The target is the alkaline proteinase inhibitor/outer membrane lipoprotein Omp19 domain-containing protein from Rhodobacterales.

Target sequence: MRALLLLLTLATPVRAQDAITADEFQAHVEGRTLTYGAPGQPPYGIEHYFPNRRVIWAFLGSDDCLEGTWHAKGPPESPAICFDYEDDLGPQCWRFFRDGDGLRAEFLGEGGGLTLYELKDEENGLVCGGVGV

Starting antibody Fv, with heavy (HC) and light (LC) chains each numbered sequentially: VH: QITLKESGPTLVKPTQTLTLTCTFSGFSLSTKGVGVSWIRQPPGKALEWLASIGRSDSGTNNPSLKSRLTVTKDTSKNQVVLTMTNMDPVDTATYYCARGRRYAKIPPRFDVWGQGTLVTVSS VL: DIQMTQSPSSLSTSVGDRVTITCRASQGISFHLAWYQQKPGKAPKLLIYAASVLQSGVASRFSGSGSGTDFTFTISSLQPEDVATYFCQQSFNYPYTFGQGTKLEIK

This is the structural model for those sequences.
């Protein structure tokens, strides 16, 4: 009987990857500074996540930081995580997925195709234009 | 609805200083993550970025031009001014101004361009 | 300075054909690449940014891919109005630099 149960659990397909929920995203990011980029490339940018869904983003090597907030949009089981930055350009929406112990983010703009990965072992505390994060 | 237009002289003599004005509408340089850039194209050749200016009062210049460039702005007039000293016939090009955008997580690009102005440098 | 090298320099092909243009950066630029279309006597038009994101209002037959140093621009089915010169441009470091261009013609 226990061998049959083990076979049934091994037969469960784990092929489709679901987007993480807003609560899962918040639990992962809140209070952290995450570095994003493509594997094997220089870091693309850094984002710090404050309580109350506030954020600060900086590109690597930029002295311009953008403050913003995030919110969830769409179905709760597969939300878009949308960021409103101080650039007056409207919300920028992404779908987040687990990627090992980190995140993979897919851009939801027209055309798509941009994917960012949380980079591991990055301890960048970059200071944007004299503003400490 | 966003427009940019270059204005200034179309003929300059060698050694003279070129001054070009970009007048734009539909956006403001007081917005973070937005800038205006000067880009030139010699006839039949590649585009060359010259300078950019955004919300900060300091611009960024192409270092290959050895401080020949000054970029300034008047945010209240929606104008950006390029000054280029010691003009030479090799500086003959169409000069464009373009809106540059830098969002969080999205790399900079030039999404709206002026029509360009041809500047000829000759005796 | 980051040098951007396009291939080919010119291309002549037929309406309905798939077109592929490549762009190589002299160092890694992550996703900081844009593609522009320029028709004679006109300003460049942004087609693709962030290597692969289609600019709003641009036809879906245009696409881009790549990261790091090697990038590809594709027209899935060439149309008569696509006759132009195409440029890549990096925005990873100042000075921003452009490829030399690829002139696309119809046979």
């Amino acid at each position: 009987m226990r061998a049959l149960l083990l076979l049934l659990t091994l037969a469960t397909p784990v092929r489709a990857q679901d987007a993480i929920t807003a609560d899962e995203f918040q639990a992962h990011v809140e209070g952290r500074t995450l570095t994003y980029g493509a594997p094997g490339q220089p870091p693309y940018g850094i984002e710090h996540y404050f309580p109350n869904r506030r954020v600060i983003w900086a590109f690597l090597g930029s002295d311009d930081c953008l403050e913003g907030t995030w919110h969830a949009k769409g179905p709760p089981e597969s939300p878009a995580i949308c960021f409103d930055y101080e650039d007056d350009l409207g919300p920028q929406c992404w779908r987040f997925f687990r990627d090992g112990d980190g995140l993979r983010a897919e851009f939801l703009g027209e055309g798509g195709g941009l994917t960012l990965y949380e980079l591991k072992d990055e301890e960048n505390g970059l200071v944007c234009g004299g503003v400490g994060v | 609805q966003i427009t940019l237009k270059e204005s200034g002289p179309t003929l300059v003599k060698p050694t003279q200083t070129l001054t070009l004005t970009c007048t734009f509408s539909g956006f403001s340089l007081s917005t973070k993550g937005v800038g205006v850039s000067w880009i030139r194209q010699p006839p039949g050749k590649a585009l060359e970025w010259l300078a950019s200016i955004g919300r900060s009062d300091s611009g960024t210049n192409n270092p290959s031009l050895k401080s020949r460039l000054t970029v300034t702005k008047d945010t209240s007039k929606n104008q950006v001014v390029l000054t280029m000293t010691n003009m030479d016939p090799v500086d003959t090009a169409t000069y464009y101004c373009a809106r540059g955008r830098r969002y969080a997580k999205i790399p900079p690009r030039f999404d709206v361009w002026g029509q360009g102005t041809l500047v000829t440098v000759s005796s | 300075d980051i040098q951007m090298t396009q291939s080919p320099s010119s291309l002549s092909t037929s309406v309905g054909d798939r077109v592929t243009i490549t762009c190589r950066a002299s160092q890694g630029i992550s996703f900081h690449l844009a593609w522009y279309q320029q028709k004679p006597g006109k300003a460049p038009k942004l087609l693709i940014y962030a290597a692969s994101v289609l600019q709003s209002g641009v036809a879906s037959r245009f696409s881009g891919s790549g990261s790091g140093t090697d990038f590809t621009f594709t027209i899935s089915s060439l149309q008569p109005e696509d006759v132009a010169t195409y440029f890549c441009q990096q925005s990873f470091n100042y000075p921003y630099t452009f490829g030399q261009g690829t002139k696309l013609e119809i046979k």

However plausible they seem, the structures and binding effects described here are computed, not measured.

Problem: LC Tyr49, a framework residue, has no steady contact with the target. What happens on changing LC Tyr49 to Phe?

Solution: The mutant is predicted to bind about as well as the starting design, which remains the parent sequence. Phenylalanine makes no steady contact either, so the missing hydroxyl probably matters little to the interface.

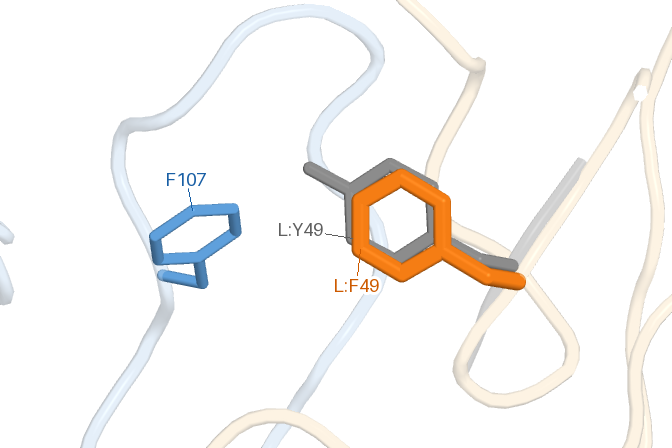
LC Tyr49 to Phe, with the old side chain in gray, the new one in orange and target Phe107 in blue. The close-ups each come from a single predicted structure, whose polar contacts are dashed; the text follows the consensus of the predictions, so the two can differ.

Problem: In CDR-H3, HC Arg101 rests against target Leu89. How does HC Arg101 to Leu fare?

Solution: The substitution is computed to be neutral, and the parent sequence stays. Leucine meets the same target Leu89, suggesting that in this setting it simply stands in for the hydrocarbon stem of arginine.

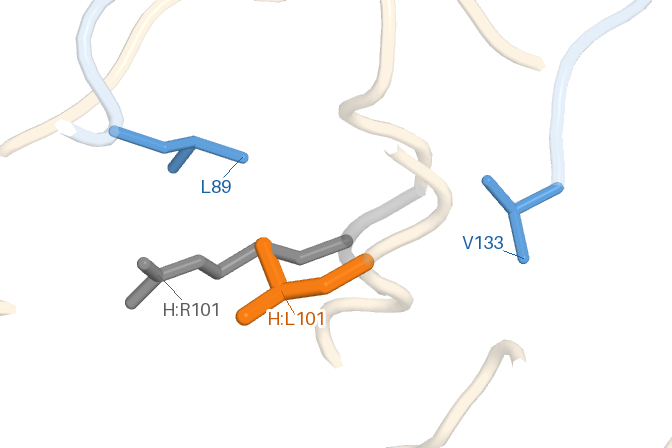
HC Arg101 to Leu, with target Leu89 and Val133.

Problem: LC Ser52 in CDR-L2 lies against target Gly113. What is the effect of LC Ser52 to Ala?

Solution: Predicted binding is essentially unchanged, so serine stays. Alanine keeps the contact with target Gly113, and either small side chain seems to fit beside this loop.

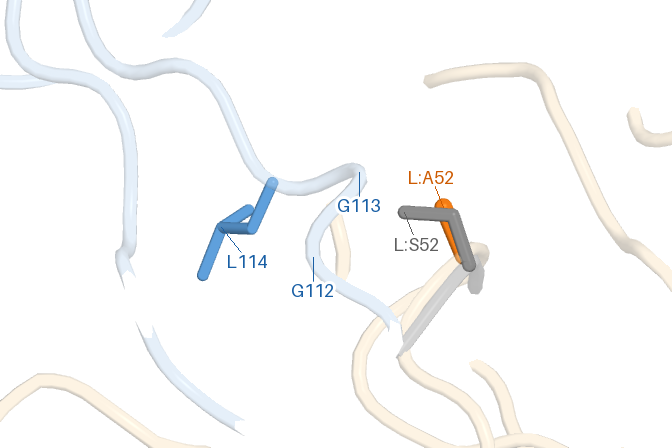
LC Ser52 to Ala, beside target Gly112, Gly113 and Leu114.

Problem: HC Tyr103 in CDR-H3 leans on target Leu89. What follows from HC Tyr103 to Lys?

Solution: The modelled interface improves, and this mutant becomes the parent sequence. Lysine still touches target Leu89. Elsewhere, LC Phe31 gains contact with target Tyr44, while HC Lys105 loses target Phe83 and HC Ile106 loses target Trp94. A flexible, positive side chain may suit a loop carrying target Glu86, Asp87 and Asp88, although no new salt bridge appears.

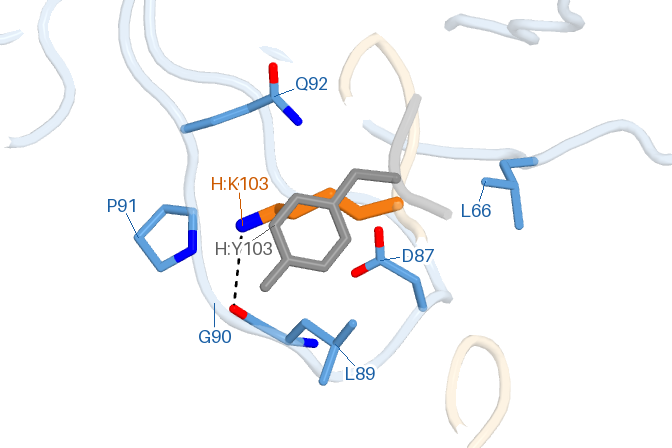
HC Tyr103 to Lys, with target Asp87, Leu89, Pro91 and Gln92.

Problem: LC Ser91 in CDR-L3 makes no lasting contact with the target. Does LC Ser91 to Asn make a difference?

Solution: The substitution is predicted to diminish binding and is set aside. Asparagine does not engage the target either, so the contacts leave the result unexplained. The larger amide might disturb neighboring antibody loops.

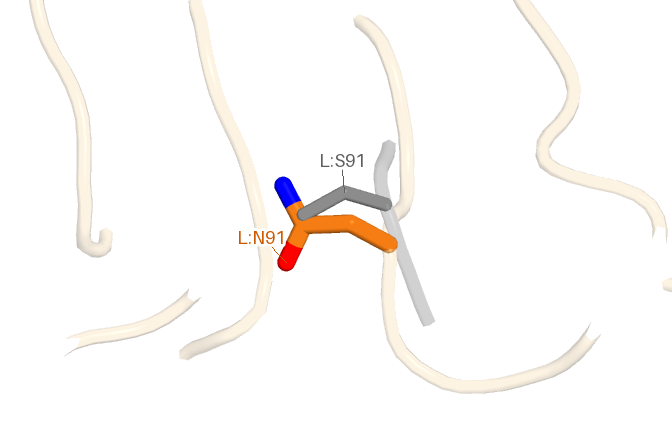
LC Ser91 to Asn, with no target residue near enough to be drawn.

Problem: In the parent sequence, HC Pro107 of CDR-H3 sits against target Phe59. What does HC Pro107 to Leu do?

Solution: The modelled interface deteriorates sharply, and proline is retained. Leucine touches target Tyr44 and Phe59, LC Val53 reaches target Leu114, and LC Leu54 reaches target Glu110. However, LC Ser52 loses its hydrogen bond to the backbone of target Gly113. Proline's rigid ring probably holds CDR-H3 in a shape that matters more than the added contacts.

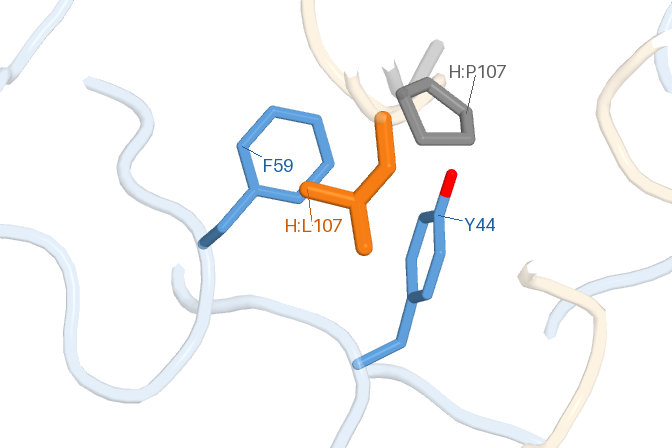
HC Pro107 to Leu, with target Tyr44 and Phe59.

Problem: LC Leu54 in CDR-L2 only grazes target Glu110, Gly111 and Gly112. How does LC Leu54 to Asn compare?

Solution: Computed binding holds level, leaving the parent sequence as it is. Asparagine just brushes target Glu110 and Gly111. The position seems too peripheral for this change in polarity to count.

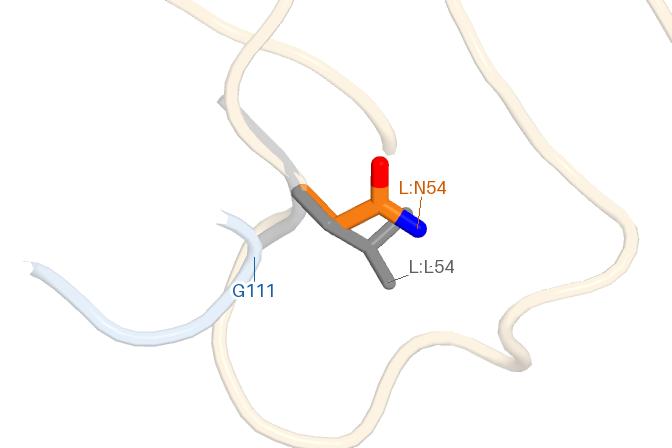
LC Leu54 to Asn, near target Gly111.

Problem: HC Arg102 in CDR-H3 forms a salt bridge with target Asp64. What comes of HC Arg102 to Ser?

Solution: The mutant is predicted to bind much like the parent sequence and is not carried forward. Serine loses the bridge and finds no steady partner. The charge pair may contribute little overall, as is common when water competes for both groups.

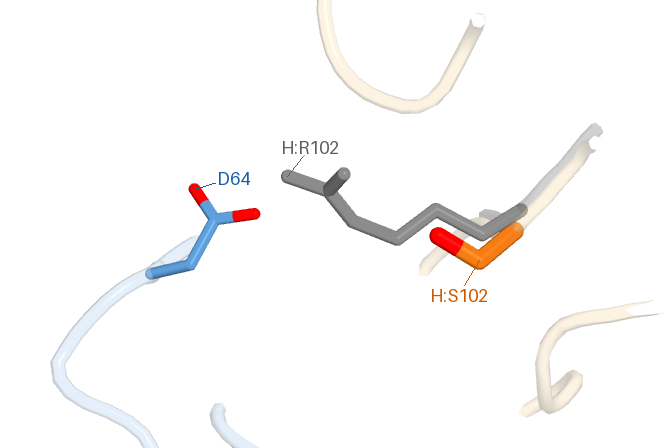
HC Arg102 to Ser, with target Asp64.

Problem: LC Phe31 in CDR-L1 nestles among target Ala38, Tyr44, Leu114 and Leu116. How does the interface respond to LC Phe31 to Val?

Solution: The substitution is computed to be unfavorable, so phenylalanine stays. Valine reaches only target Leu114. HC Ala104 also loses target Leu66, though HC Thr31 gains target Asp87 and HC Lys105 gains target Phe83 and Leu116. Valine is likely too short to cover the hydrophobic patch that the aromatic ring spans.

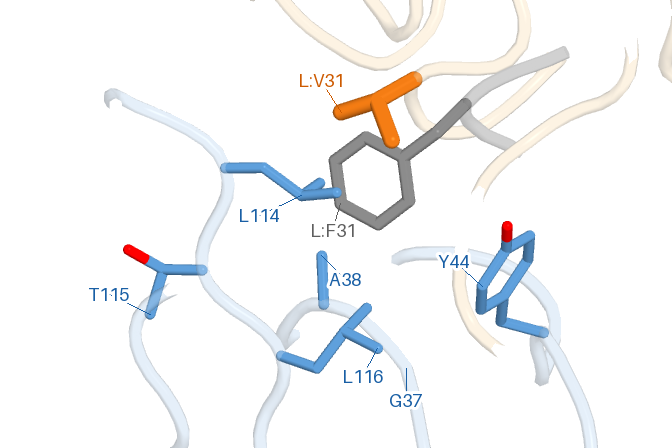
LC Phe31 to Val, with target Ala38, Tyr44, Leu114 and Leu116.

Problem: LC His32 in CDR-L1 touches target Tyr44 and Phe59. What is expected of LC His32 to Phe?

Solution: This mutant is predicted to bind worse and is dropped. Phenylalanine keeps target Tyr44 but loses Phe59, even as HC Lys105 picks up target Phe83 and Leu116 and HC Ile106 picks up target Trp94. Histidine's particular shape and polarity may seat it against both target rings in a way that aromatic character alone does not.

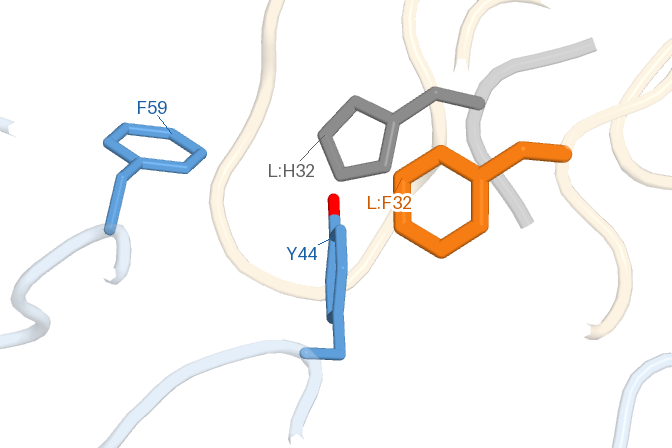
LC His32 to Phe, beside target Tyr44 and Phe59.

Problem: HC Ala104 in CDR-H3 contacts target Trp57, Leu66 and Tyr85, and its backbone hydrogen-bonds to target Asp87 and Gln92. Where does HC Ala104 to Gly lead?

Solution: The substitution is predicted to boost binding and joins HC Lys103 in the parent sequence. Glycine retains only the bond to target Asp87. Around it, the backbones of HC Lys103 and Lys105 now hydrogen-bond to target Gln92, and HC Arg102 bonds to the backbone of target Asp64. Glycine's small size and flexibility plausibly let the loop settle into these bonds, outweighing the lost packing.

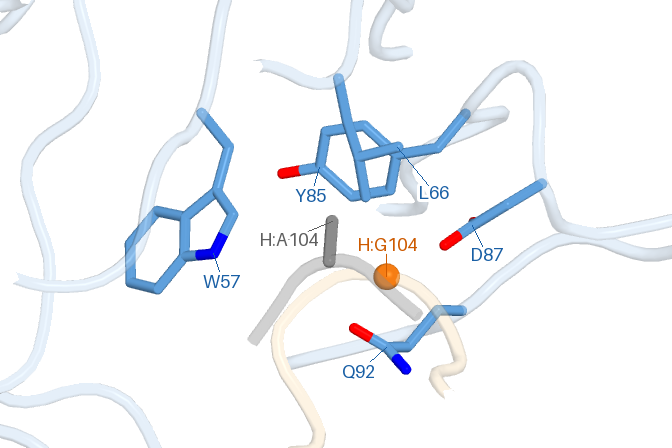
HC Ala104 to Gly, with target Trp57, Leu66, Tyr85, Asp87 and Gln92.

Problem: With HC Lys103 and Gly104 in place, HC Arg101 has no steady target contact. How does HC Arg101 to Leu fare in this version of CDR-H3?

Solution: Here it is computed to be favorable, and it enters the parent sequence. Leucine rests on target Leu89 and HC Ile106 regains target Trp94, while HC Lys32 loses a salt bridge with target Asp64. Leucine now supplies a hydrophobic contact that was missing, whereas earlier it only replaced one, which may explain the different outcomes.

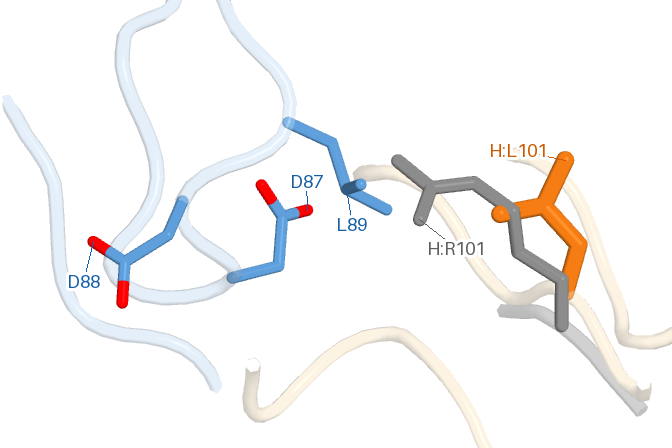
HC Arg101 to Leu, with target Asp87, Asp88 and Leu89.

Problem: LC His32 in CDR-L1 still lies against target Tyr44 and Phe59. What about LC His32 to Val?

Solution: The modelled interface deteriorates, and histidine is kept. Valine touches only target Tyr44, although on the other chain HC Lys32 recovers its salt bridge with target Asp64. Both phenylalanine and valine give up target Phe59, which suggests that this contact, or histidine's polarity, is what they lack.

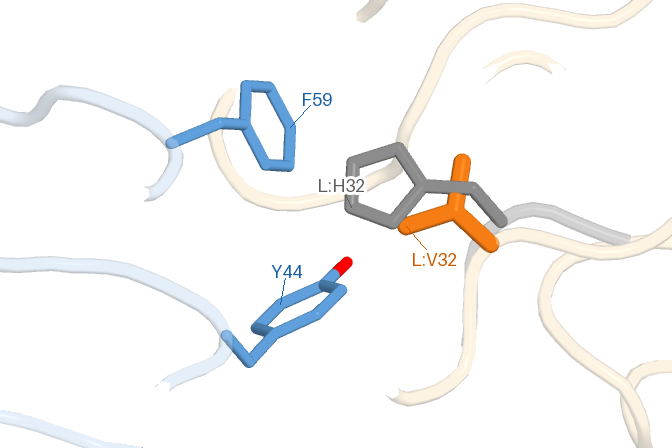
LC His32 to Val, beside target Tyr44 and Phe59.

Problem: LC Ser30 in CDR-L1 contacts target Tyr44. What results from LC Ser30 to Phe?

Solution: The mutant is predicted to bind far worse, so serine remains. The ring spreads over target Gly37, Ala38, Gln41, Tyr44 and Leu116, while HC Pro107 parts from target Phe59. It may crowd the patch already occupied by LC Phe31 and nudge the antibody out of position.

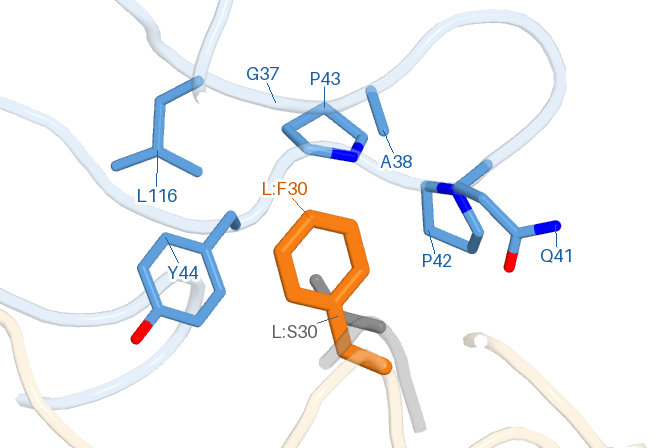
LC Ser30 to Phe, with target Gly37, Ala38, Gln41, Tyr44 and Leu116.

The best design in the series combines HC Arg101 to Leu, HC Tyr103 to Lys and HC Ala104 to Gly. It is predicted to bind far better than the starting design, and its interface is modelled with confidence.

Final sequence: VH: QITLKESGPTLVKPTQTLTLTCTFSGFSLSTKGVGVSWIRQPPGKALEWLASIGRSDSGTNNPSLKSRLTVTKDTSKNQVVLTMTNMDPVDTATYYCARGLRKGKIPPRFDVWGQGTLVTVSS VL: DIQMTQSPSSLSTSVGDRVTITCRASQGISFHLAWYQQKPGKAPKLLIYAASVLQSGVASRFSGSGSGTDFTFTISSLQPEDVATYFCQQSFNYPYTFGQGTKLEIK

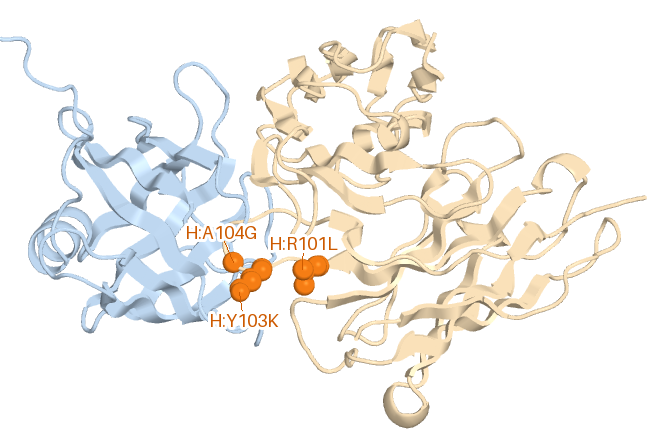
The whole final complex, with the target in pale blue, the binder in pale orange and the side chains that differ from the start as orange spheres.

What does this target want from a binder? The predictions favor an interface centered on CDR-H3, with hydrophobic HC Leu101 against target Leu89 when accompanied by HC Lys103 and Gly104. The long, positive HC Lys103 hydrogen-bonds to the backbone of target Leu89 and Pro91, while the glycine appears to help its neighbors bond to target Gln92. HC Pro107 is favored over leucine beside target Tyr44 and Phe59. HC Lys105 pairs with target Glu47 and lies against target Trp57 and Trp94, and HC Ile106 meets target Trp94 and Phe107, though no mutant tests either position.

On the light chain, the predictions favor a small residue at LC 30, a large aromatic ring at LC 31 for the patch around target Leu114 and Leu116, and histidine at LC 32. The substitutions tried at LC 49, LC 52, LC 54 and HC 102 make little computed difference. The models argue against adding bulk at LC 30 or LC 91, shortening LC Phe31, and replacing LC His32 or HC Pro107, even where the replacement touches more of the target.